A tyrosine on one helix of the DNA-entry nuclease from Bacillales was the most distinctive residue of the site, offering an antibody Fv both an aromatic ring and a hydroxyl group. The site also included acidic residues, leucines and both ends of the chain.

Target sequence, possibly a single domain: MSLIDGSVKYDDQGRMKYHPKYHTRHGKRFTEDELIYLCKFWEIDNIRDLSLGLGKTEMTLASRITNLKKSGKYEVYKAMELSD

Starting Fv: VH: QVQLVESGGGVVQPGRSLRLSCASSGFNVRDYYMHWVRQPPGKGLEWVAFIRGIADFKYYSDSVKGRFTISRDNSKNTVYLQMNSLRAEDTALYYCARDMERRRTSFAIAYWGQGTLVTVSS VL: EIVLTQSPSSLSASVQDRVTITCRASQVIDNYLAWFQQKPGKAPKLLIYAASKLQSGVPSRFRGSGSGTDFTLTISSLQPEDFATYYCQQYYSYALTFGGGTKVDIK

Structure prediction before any mutation:
């Protein structure tokens, strides 16, 4: 989704910059459920929707995914179930 | 299998409040865009709000922003619409709805409840 | 806000007619457009998503086309059960919007 509201700023690559209304989890450590959510939907959601659903910037998610793939944890979290 | 059942509609005076509920089954409300869509009697469809994601990303139409609050209780698999400062133009059948499936390009609203009628009149 | 303008607002047609309904967006929305059918007293039913993809269980006489700003729903041979109101809906923006509707009546 391209449009949200006029207070939102974008970087040179078109990624949504940090916005306190939309990135409510910015600067907080990922919980286990957030890592499961991220990994389950990384290849399903577009990155903006996933970013807004987690409350973390698009850049934070991309960086975290890269590190999870390097450590071998991406597939582990992707296979887990969210707690309810 | 997917089921959405709205409740909480009724007749209220302008300025009053009402809370709608959408009891859902067959899927987890956390995993989808959950919507409220309204239809005034004899008129067209108007999207009202959605909620999505583990961090409760919410978005509202300009017509209800500041007056309505969408929320959910994942343990009850239920979505709510708190409607404050009700006006005559809020009179409508209110549908709860879910998007089609979770895909990068998919936001089409495929599953709808039966609706619950809200009438705002003096 | 992305405004969707449907044409015509209403039409009359006979069984087996070819019916064409248009939806024009106020800005480019790529293929993020859906079509709904609604009969009196019923919830809307999704017919078409992604401008041209047929929803499961929808008869093949329904066809969606277009991209960008101009979209068309075509019913190739109108059946008695197709007399209804049809809405387009864009999901390009998070501020979702519907068209004003097109009522299809028996002639």
């Amino acid at each position: 989704m391209s449009l949200i509201d006029g207070s939102v700023k974008y970087d040179d690559q078109g990624r949504m910059k940090y916005h306190p209304k939309y990135h409510t989890r910015h600067g907080k450590r990922f919980t286990e459920d957030e890592l499961i959510y991220l990994c389950k939907f990384w290849e399903i959601d577009n990155i903006r929707d996933l970013s807004l659903g987690l409350g973390k910037t698009e850049m934070t998610l991309a960086s975290r995914i890269t590190n999870l793939k390097k450590s071998g944890k991406y597939e582990v979290y992707k296979a887990m179930e969210l707690s309810d | 299998q997917v089921q959405l059942v709205e409740s909480g509609g009724g007749v209220v005076q302008p300025g009053r409040s009402l809370r709608l509920s959408c009891a859902s089954s067959g899927f987890n409300v956390r995993d989808y865009y959950m919507h409220w869509v309204r239809q005034p009697p004899g008129k067209g469809l108007e999207w009202v709000a959605f909620i999505r994601g583990i961090a409760d990303f919410k978005y509202y139409s300009d017509s209800v922003k500041g007056r309505f609050t969408i929320s959910r209780d994942n343990s009850k698999n239920t979505v709510y619409l708190q409607m404050n400062s009700l006006r005559a133009e809020d009179t409508a059948l209110y549908y709860c709805a879910r998007d089609m499936e979770r895909r990068r390009t998919s936001f089409a609203i495929a599953y709808w409840g039966q609706g619950t009628l809200v009438t705002v009149s003096s | 806000e992305i405004v969707l303008t449907q044409s015509p607002s209403s039409l009359s047609a006979s069984v087996q007619d070819r019916v064409t309904i248009t939806c024009r967006a106020s800005q480019v929305i790529d293929n993020y457009l859906a079509w709904f059918q609604q009969k009196p007293g019923k919830a809307p039913k999704l017919l078409i998503y992604a401008a041209s993809k047929l929803q499961s269980g929808v008869p093949s006489r329904f066809r969606g086309s277009g991209s960008g700003t101009d979209f068309t729903l075509t019913i190739s041979s109108l059946q008695p059960e197709d007399f209804a109101t049809y809405y387009c809906q864009q999901y390009y923006s998070y501020a979702l919007t519907f068209g004003g509707g097109t009522k299809v009546d028996i002639k």

Residues are numbered sequentially along each chain. HC and LC mark the binder's heavy and light chains, and all other residues, including that tyrosine, Tyr37, belong to the target. All structures came from modelling, and effects on binding were computed from them rather than measured. Each design was built on and compared with the reference, the best design up to that point.

## Design 1

Mutating HC Arg52 to Tyr, HC Arg103 to Gly and HC Thr105 to Asp was predicted to be beneficial. In CDR-H2, HC Arg52 had formed salt bridges with Asp45 and Asp49. The tyrosine instead hydrogen-bonded to Tyr37 and Asp45 and lay against Gly53, whose lack of a side chain leaves room for a ring. The other two positions made little or no contact, although their effects could not be separated. All three mutations entered the reference.

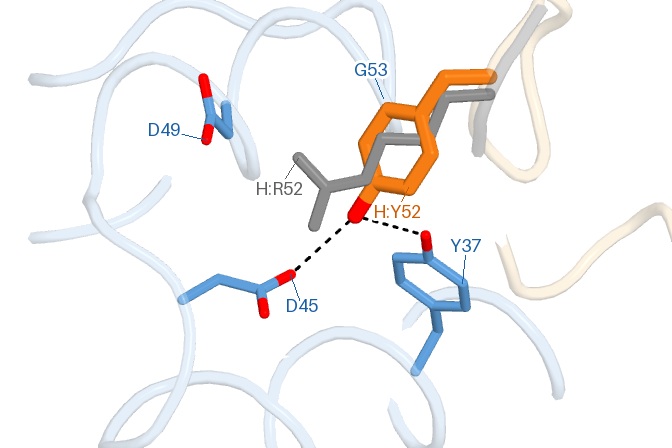
HC Arg52 to Tyr, with the old side chain gray, the new one orange, and target Tyr37, Asp45, Asp49 and Gly53 blue. Dashes in these pictures mark polar contacts in a single prediction; the text goes by what most predictions agree on, which may be fewer bonds.

## Design 2

HC Gly53 to His, HC Gly103 to Met and LC Tyr94 to Thr were together predicted to be highly deleterious. No reliable pose emerged, so any explanation is tentative. In the reference, LC Tyr94 of CDR-L3 had contacted Met1, Ser2, Leu3, Arg48 and Leu52 and hydrogen-bonded to Asp49, a span probably beyond threonine. Replacing the glycines may also have strained their loops.

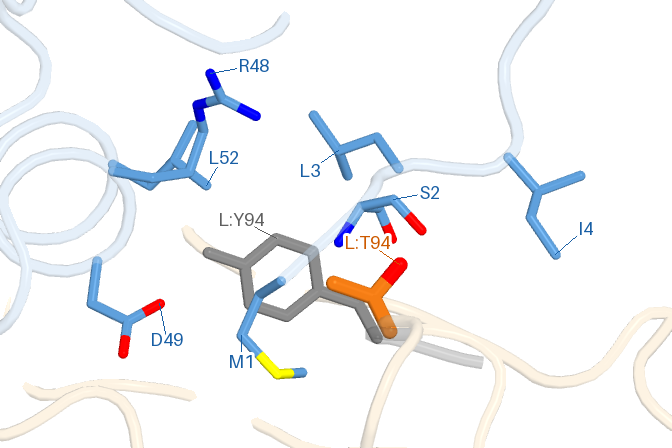
LC Tyr94 to Thr, laid onto the reference pose, near target Met1 to Ile4, Arg48, Asp49 and Leu52.

## Design 3

With HC Tyr59 to Arg, HC Phe107 to Tyr and LC Tyr94 to Phe, predicted binding was reduced. Lacking a hydroxyl, LC Phe94 lost the bond to Asp49 and packed only against Ile4 and Leu52. HC Arg59 exchanged contact with Leu3 for a hydrogen bond to Tyr22, but brought its positive charge near Lys21. HC position 107 lost contact with Met1.

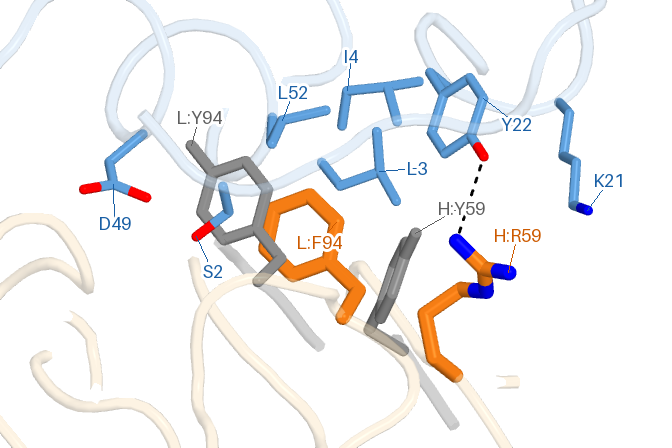
LC Tyr94 to Phe and HC Tyr59 to Arg, with target Leu3, Ile4, Lys21, Tyr22, Asp49 and Leu52.

## Design 4

The combination of HC Phe57 to Val, HC Ser106 to Gly and LC Ser93 to Arg was predicted to be harmful. HC Phe57 had rested on both Tyr22 and Leu52, whereas the smaller valine reached only Tyr22. HC Gly106 gave up a marginal contact with Asp49, and LC Arg93 gained Leu3 and Asp5. The pose also shifted, making the cause hard to locate.

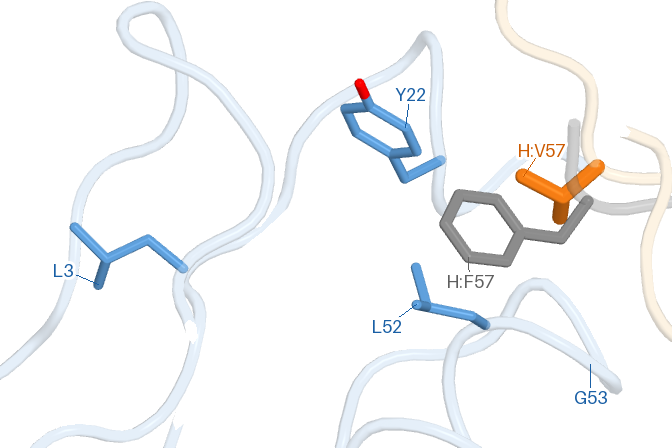
HC Phe57 to Val beside target Leu3, Tyr22, Leu52 and Gly53.

## Design 5

Predicted binding was improved by HC Asp31 to Tyr and HC Ile54 to Leu. In CDR-H1, the aspartate had only grazed Leu82, but the tyrosine packed against Tyr37 and Leu82 and hydrogen-bonded to the Ser83 backbone. HC Leu54 preserved the isoleucine's contacts with Asp33, Glu34, Tyr37, Leu54 and the Gly53 backbone. This pointed to the tyrosine as the likelier contributor, though neither was tested alone. Both were carried forward.

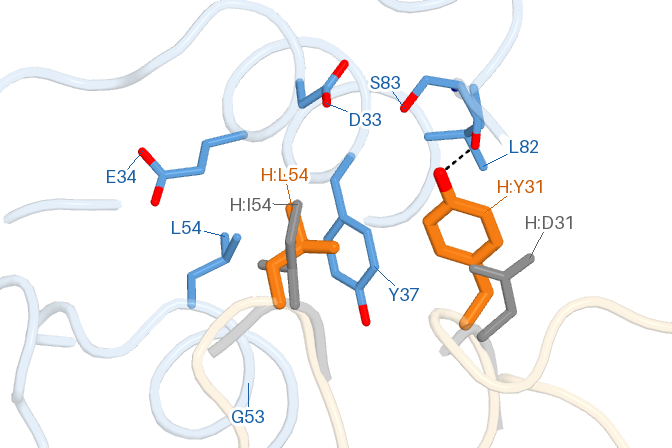
HC Asp31 to Tyr and HC Ile54 to Leu, with target Asp33, Glu34, Tyr37, Gly53, Leu54, Leu82 and Ser83.

## Design 6

HC Tyr52 to Lys with HC Ala55 to Ser was predicted to be neutral. The lysine lost the tyrosine's hydrogen bonds and only brushed the target. The serine kept the alanine's contacts and added hydrogen bonds to the backbone of Leu52, Gly53 and Gly55. Gain and loss may have cancelled, and the reference was retained.

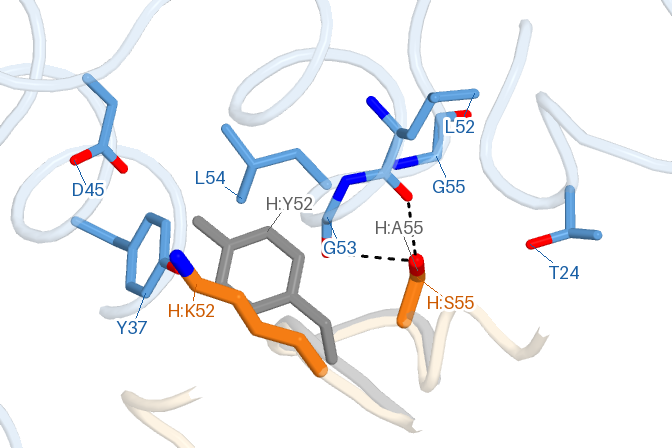
HC Tyr52 to Lys and HC Ala55 to Ser, with target Tyr37, Asp45 and Leu52 to Gly55.

## Design 7

Changing HC Tyr31 to Leu and HC Phe57 to His was predicted to be deleterious. The leucine still packed on Tyr37 and Leu82 but lost the hydrogen bond to Ser83. The histidine kept Tyr22 and Leu52 as neighbours, although its more polar ring may have suited them less well.

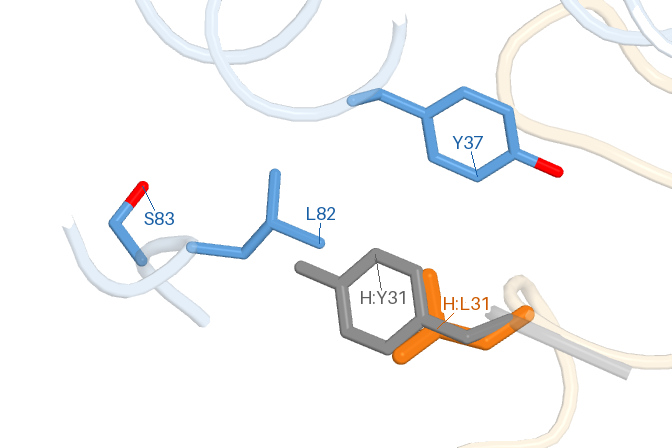
HC Tyr31 to Leu near target Tyr37, Leu82 and Ser83.

## Design 8

HC Asp99 to Thr and LC Tyr91 to Asp were jointly predicted to be helpful. HC position 99 had no stable target contact in either form, while LC Asp91 packed against Met1, which the tyrosine had only skimmed. Elsewhere, HC Asn28 gained a bond to Ser83, HC Tyr33 one to Asp49, and HC Phe107 met Asp45, but HC Tyr52 lost its bond to Asp45. Direct contacts explained little, suggesting an indirect effect on the loops. This became the reference.

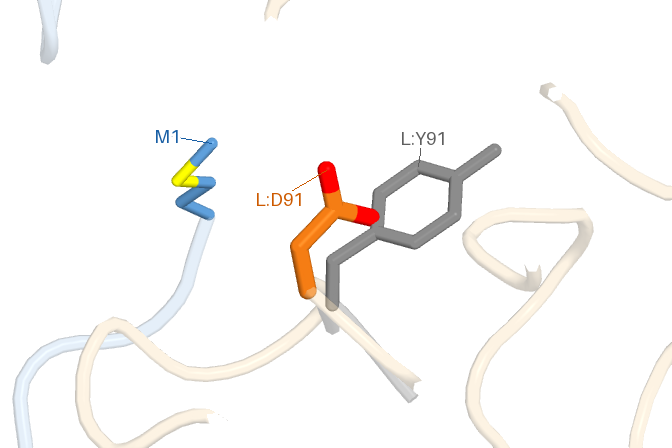
LC Tyr91 to Asp beside target Met1.

## Design 9

Predicted binding was reduced by HC Gly103 to Arg and HC Phe107 to Ile, both in CDR-H3. The restored arginine, like the glycine, scarcely reached the target. The isoleucine touched Met1 instead of lying against Asp45 and Asp49 as the ring had. HC Asn28 also lost its bonds to Ser83 and Asp84, so the cost may have spread across the interface.

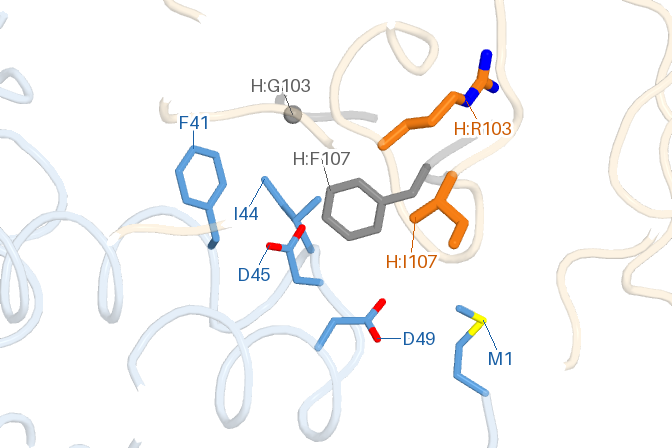
HC Gly103 to Arg and HC Phe107 to Ile, with target Met1, Phe41, Ile44, Asp45 and Asp49.

## Design 10

Together, HC Tyr31 to Met, HC Tyr33 to Val and HC Asp105 to Pro were predicted to be harmful. The methionine kept Leu82 and gained Phe41, but lost Tyr37 and Ser83. The short, nonpolar valine could not replace the hydrogen bond from HC Tyr33 to Asp49. HC position 105 had little contact to lose, though proline may have constrained the loop.

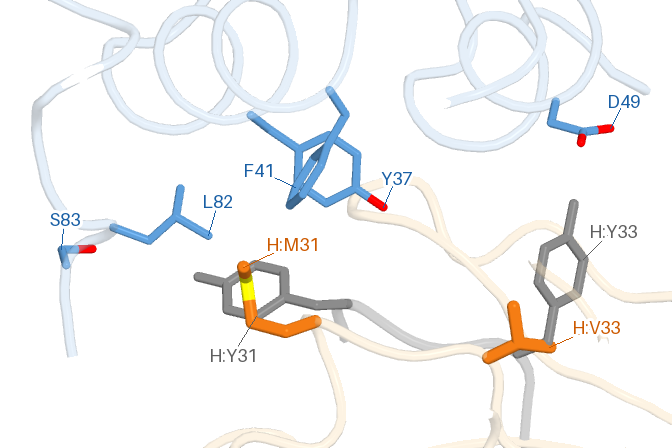
HC Tyr31 to Met and HC Tyr33 to Val, with target Tyr37, Phe41, Asp49, Leu82 and Ser83.

## Design 11

HC Tyr31 to Thr and HC Arg102 to Tyr greatly reduced predicted binding. The threonine retained Tyr37 but lost Leu82 and Ser83. In CDR-H3, HC Tyr102 reproduced the arginine's hydrogen bond to Tyr37 and its packing on Phe41, yet could not form the salt bridge with Asp45. Lost reach and lost charge may both have mattered.

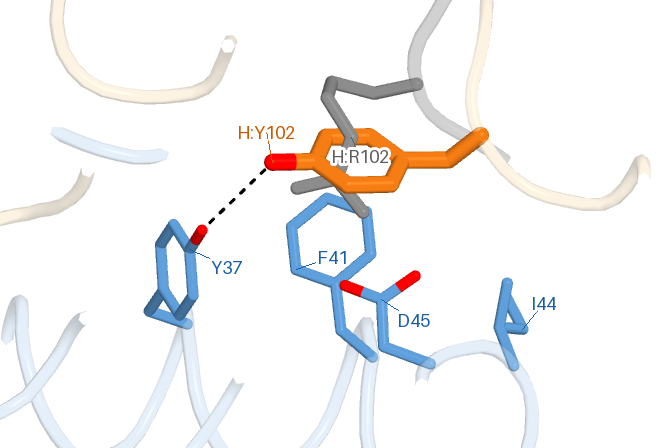
HC Arg102 to Tyr among target Tyr37, Phe41, Ile44 and Asp45.

## Design 12

The mutations HC Tyr52 to Val, HC Arg102 to Asp and HC Arg104 to Ser were predicted to be severely deleterious. Modelling gave no trustworthy placement. Judging from the reference, valine would have forfeited the hydrogen bond to Tyr37, and the loss of two arginines with the gain of an aspartate would have made CDR-H3 much less complementary to Asp45.

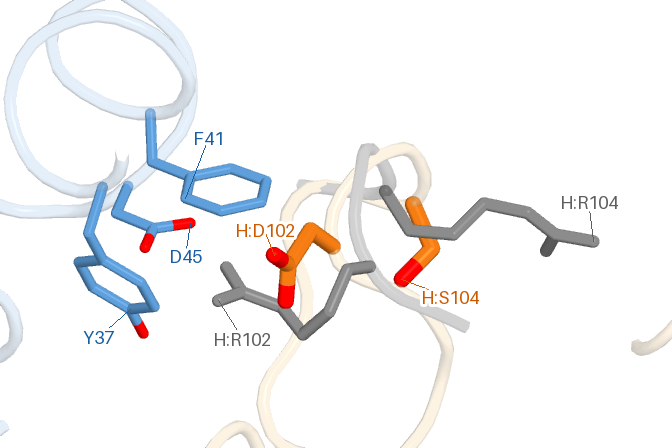
HC Arg102 to Asp and HC Arg104 to Ser, laid onto the reference pose, near target Tyr37, Phe41 and Asp45.

## Design 13

With HC Leu54 to Arg and LC Tyr94 to Asn, predicted binding was sharply reduced. HC Arg54 formed a salt bridge with Glu34, but lost the packing on Tyr37 and Leu54 and approached the like-charged Arg25. LC Asn94 stayed by the target's N-terminus and no longer reached Arg48, Asp49 or Leu52. The new ion pair evidently did not offset these changes.

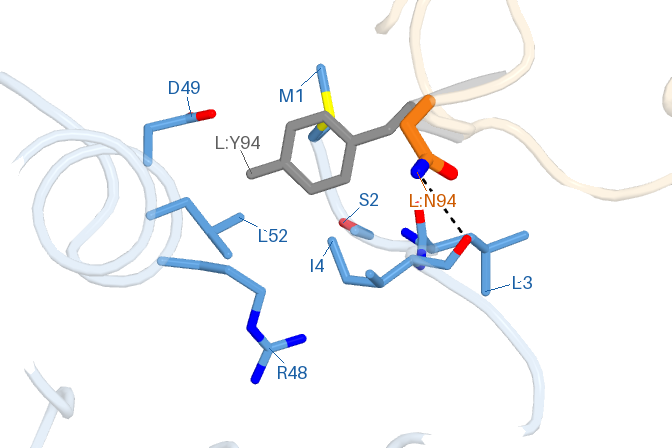
LC Tyr94 to Asn, with target Met1 to Ile4, Arg48, Asp49 and Leu52.

## Design 14

HC Leu54 to Pro with HC Gly103 to Arg was predicted to be deleterious. Proline still packed on Tyr37 and Leu54, but lost Glu34 and the backbone hydrogen bond to Gly53, consistent with its lack of an amide hydrogen. HC Arg103 again made only marginal contact with Ile44.

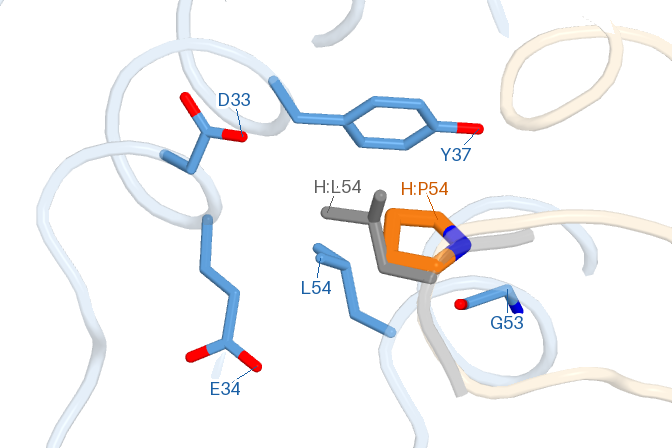
HC Leu54 to Pro beside target Asp33, Glu34, Tyr37, Gly53 and Leu54.

## Design 15

Mutating HC Tyr52 to Glu and HC Phe57 to Tyr was predicted to be very harmful. The glutamate lost the bond to Tyr37 and the packing on Gly53, and its charge was probably unwelcome near Asp49. HC Tyr57 kept Tyr22 and Leu52 but lost Leu3. The pose moved, and HC Tyr31 parted from Tyr37.

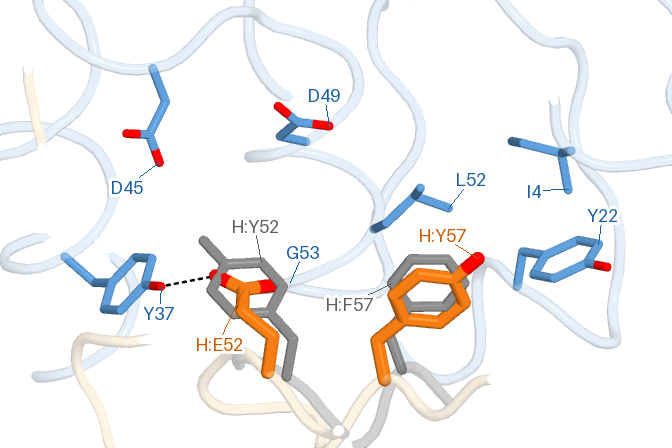
HC Tyr52 to Glu and HC Phe57 to Tyr, with target Tyr22, Tyr37, Asp45, Asp49, Leu52 and Gly53.

## Design 16

HC Tyr52 to Asn, HC Gly53 to Asn and HC Asp105 to Ile left predicted binding much reduced. The pose was too uncertain to assign contacts. Asparagine may have been too short to reach Tyr37 from HC position 52. As in Design 2, replacing HC Gly53 coincided with loss of a dependable pose, hinting that this turn needed glycine.

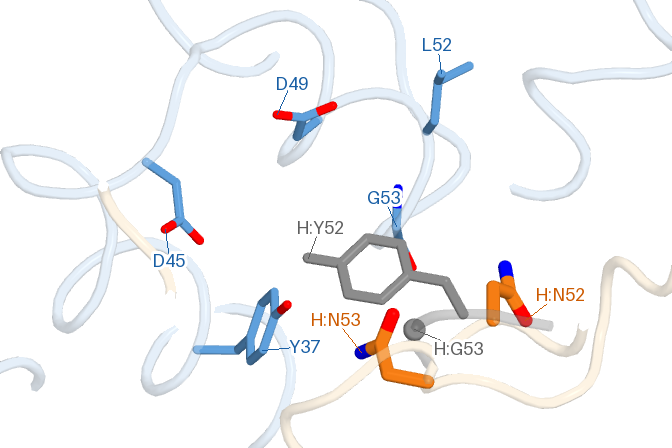
HC Tyr52 to Asn and HC Gly53 to Asn, laid onto the reference pose, near target Tyr37, Asp45, Asp49, Leu52 and Gly53.

## The resulting Fv

Design 8, which incorporated the mutations of Designs 1 and 5, was the best overall. Its interface was modelled with confidence, and its predicted binding was greatly improved over the start.

Its sequence: VH: QVQLVESGGGVVQPGRSLRLSCASSGFNVRYYYMHWVRQPPGKGLEWVAFIYGLADFKYYSDSVKGRFTISRDNSKNTVYLQMNSLRAEDTALYYCARTMERGRDSFAIAYWGQGTLVTVSS VL: EIVLTQSPSSLSASVQDRVTITCRASQVIDNYLAWFQQKPGKAPKLLIYAASKLQSGVPSRFRGSGSGTDFTLTISSLQPEDFATYYCQQDYSYALTFGGGTKVDIK

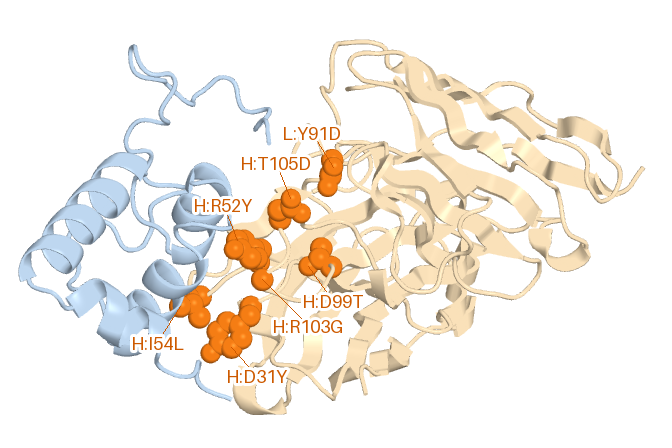
The whole complex, with the target pale blue, the binder pale orange, and side chains that differ from the start as orange spheres.

Because mutations came in groups, preferences at single positions remain inferences. The predictions favored surrounding target Tyr37 with residues that both packed and hydrogen-bonded: HC Tyr31 extending to Leu82 and Ser83, HC Tyr52 lying on Gly53, and HC Arg102 pairing with Asp45. HC position 54 favored leucine or isoleucine, which combined nonpolar packing with a backbone bond to Gly53. Across the site, HC Phe57 covered Leu3, Tyr22 and Leu52, while LC Tyr94 linked the target's N-terminus to Asp49, which also accepted a bond from HC Tyr33.

The predictions disfavored shortening these aromatic residues or removing the tyrosine hydroxyls, although lysine at HC position 52 was tolerated alongside HC Ser55. They also argued against acidic residues at HC positions 52 and 102, arginine near target Lys21 or Arg25, proline at HC position 54, and replacing the glycines at HC positions 53 and 103.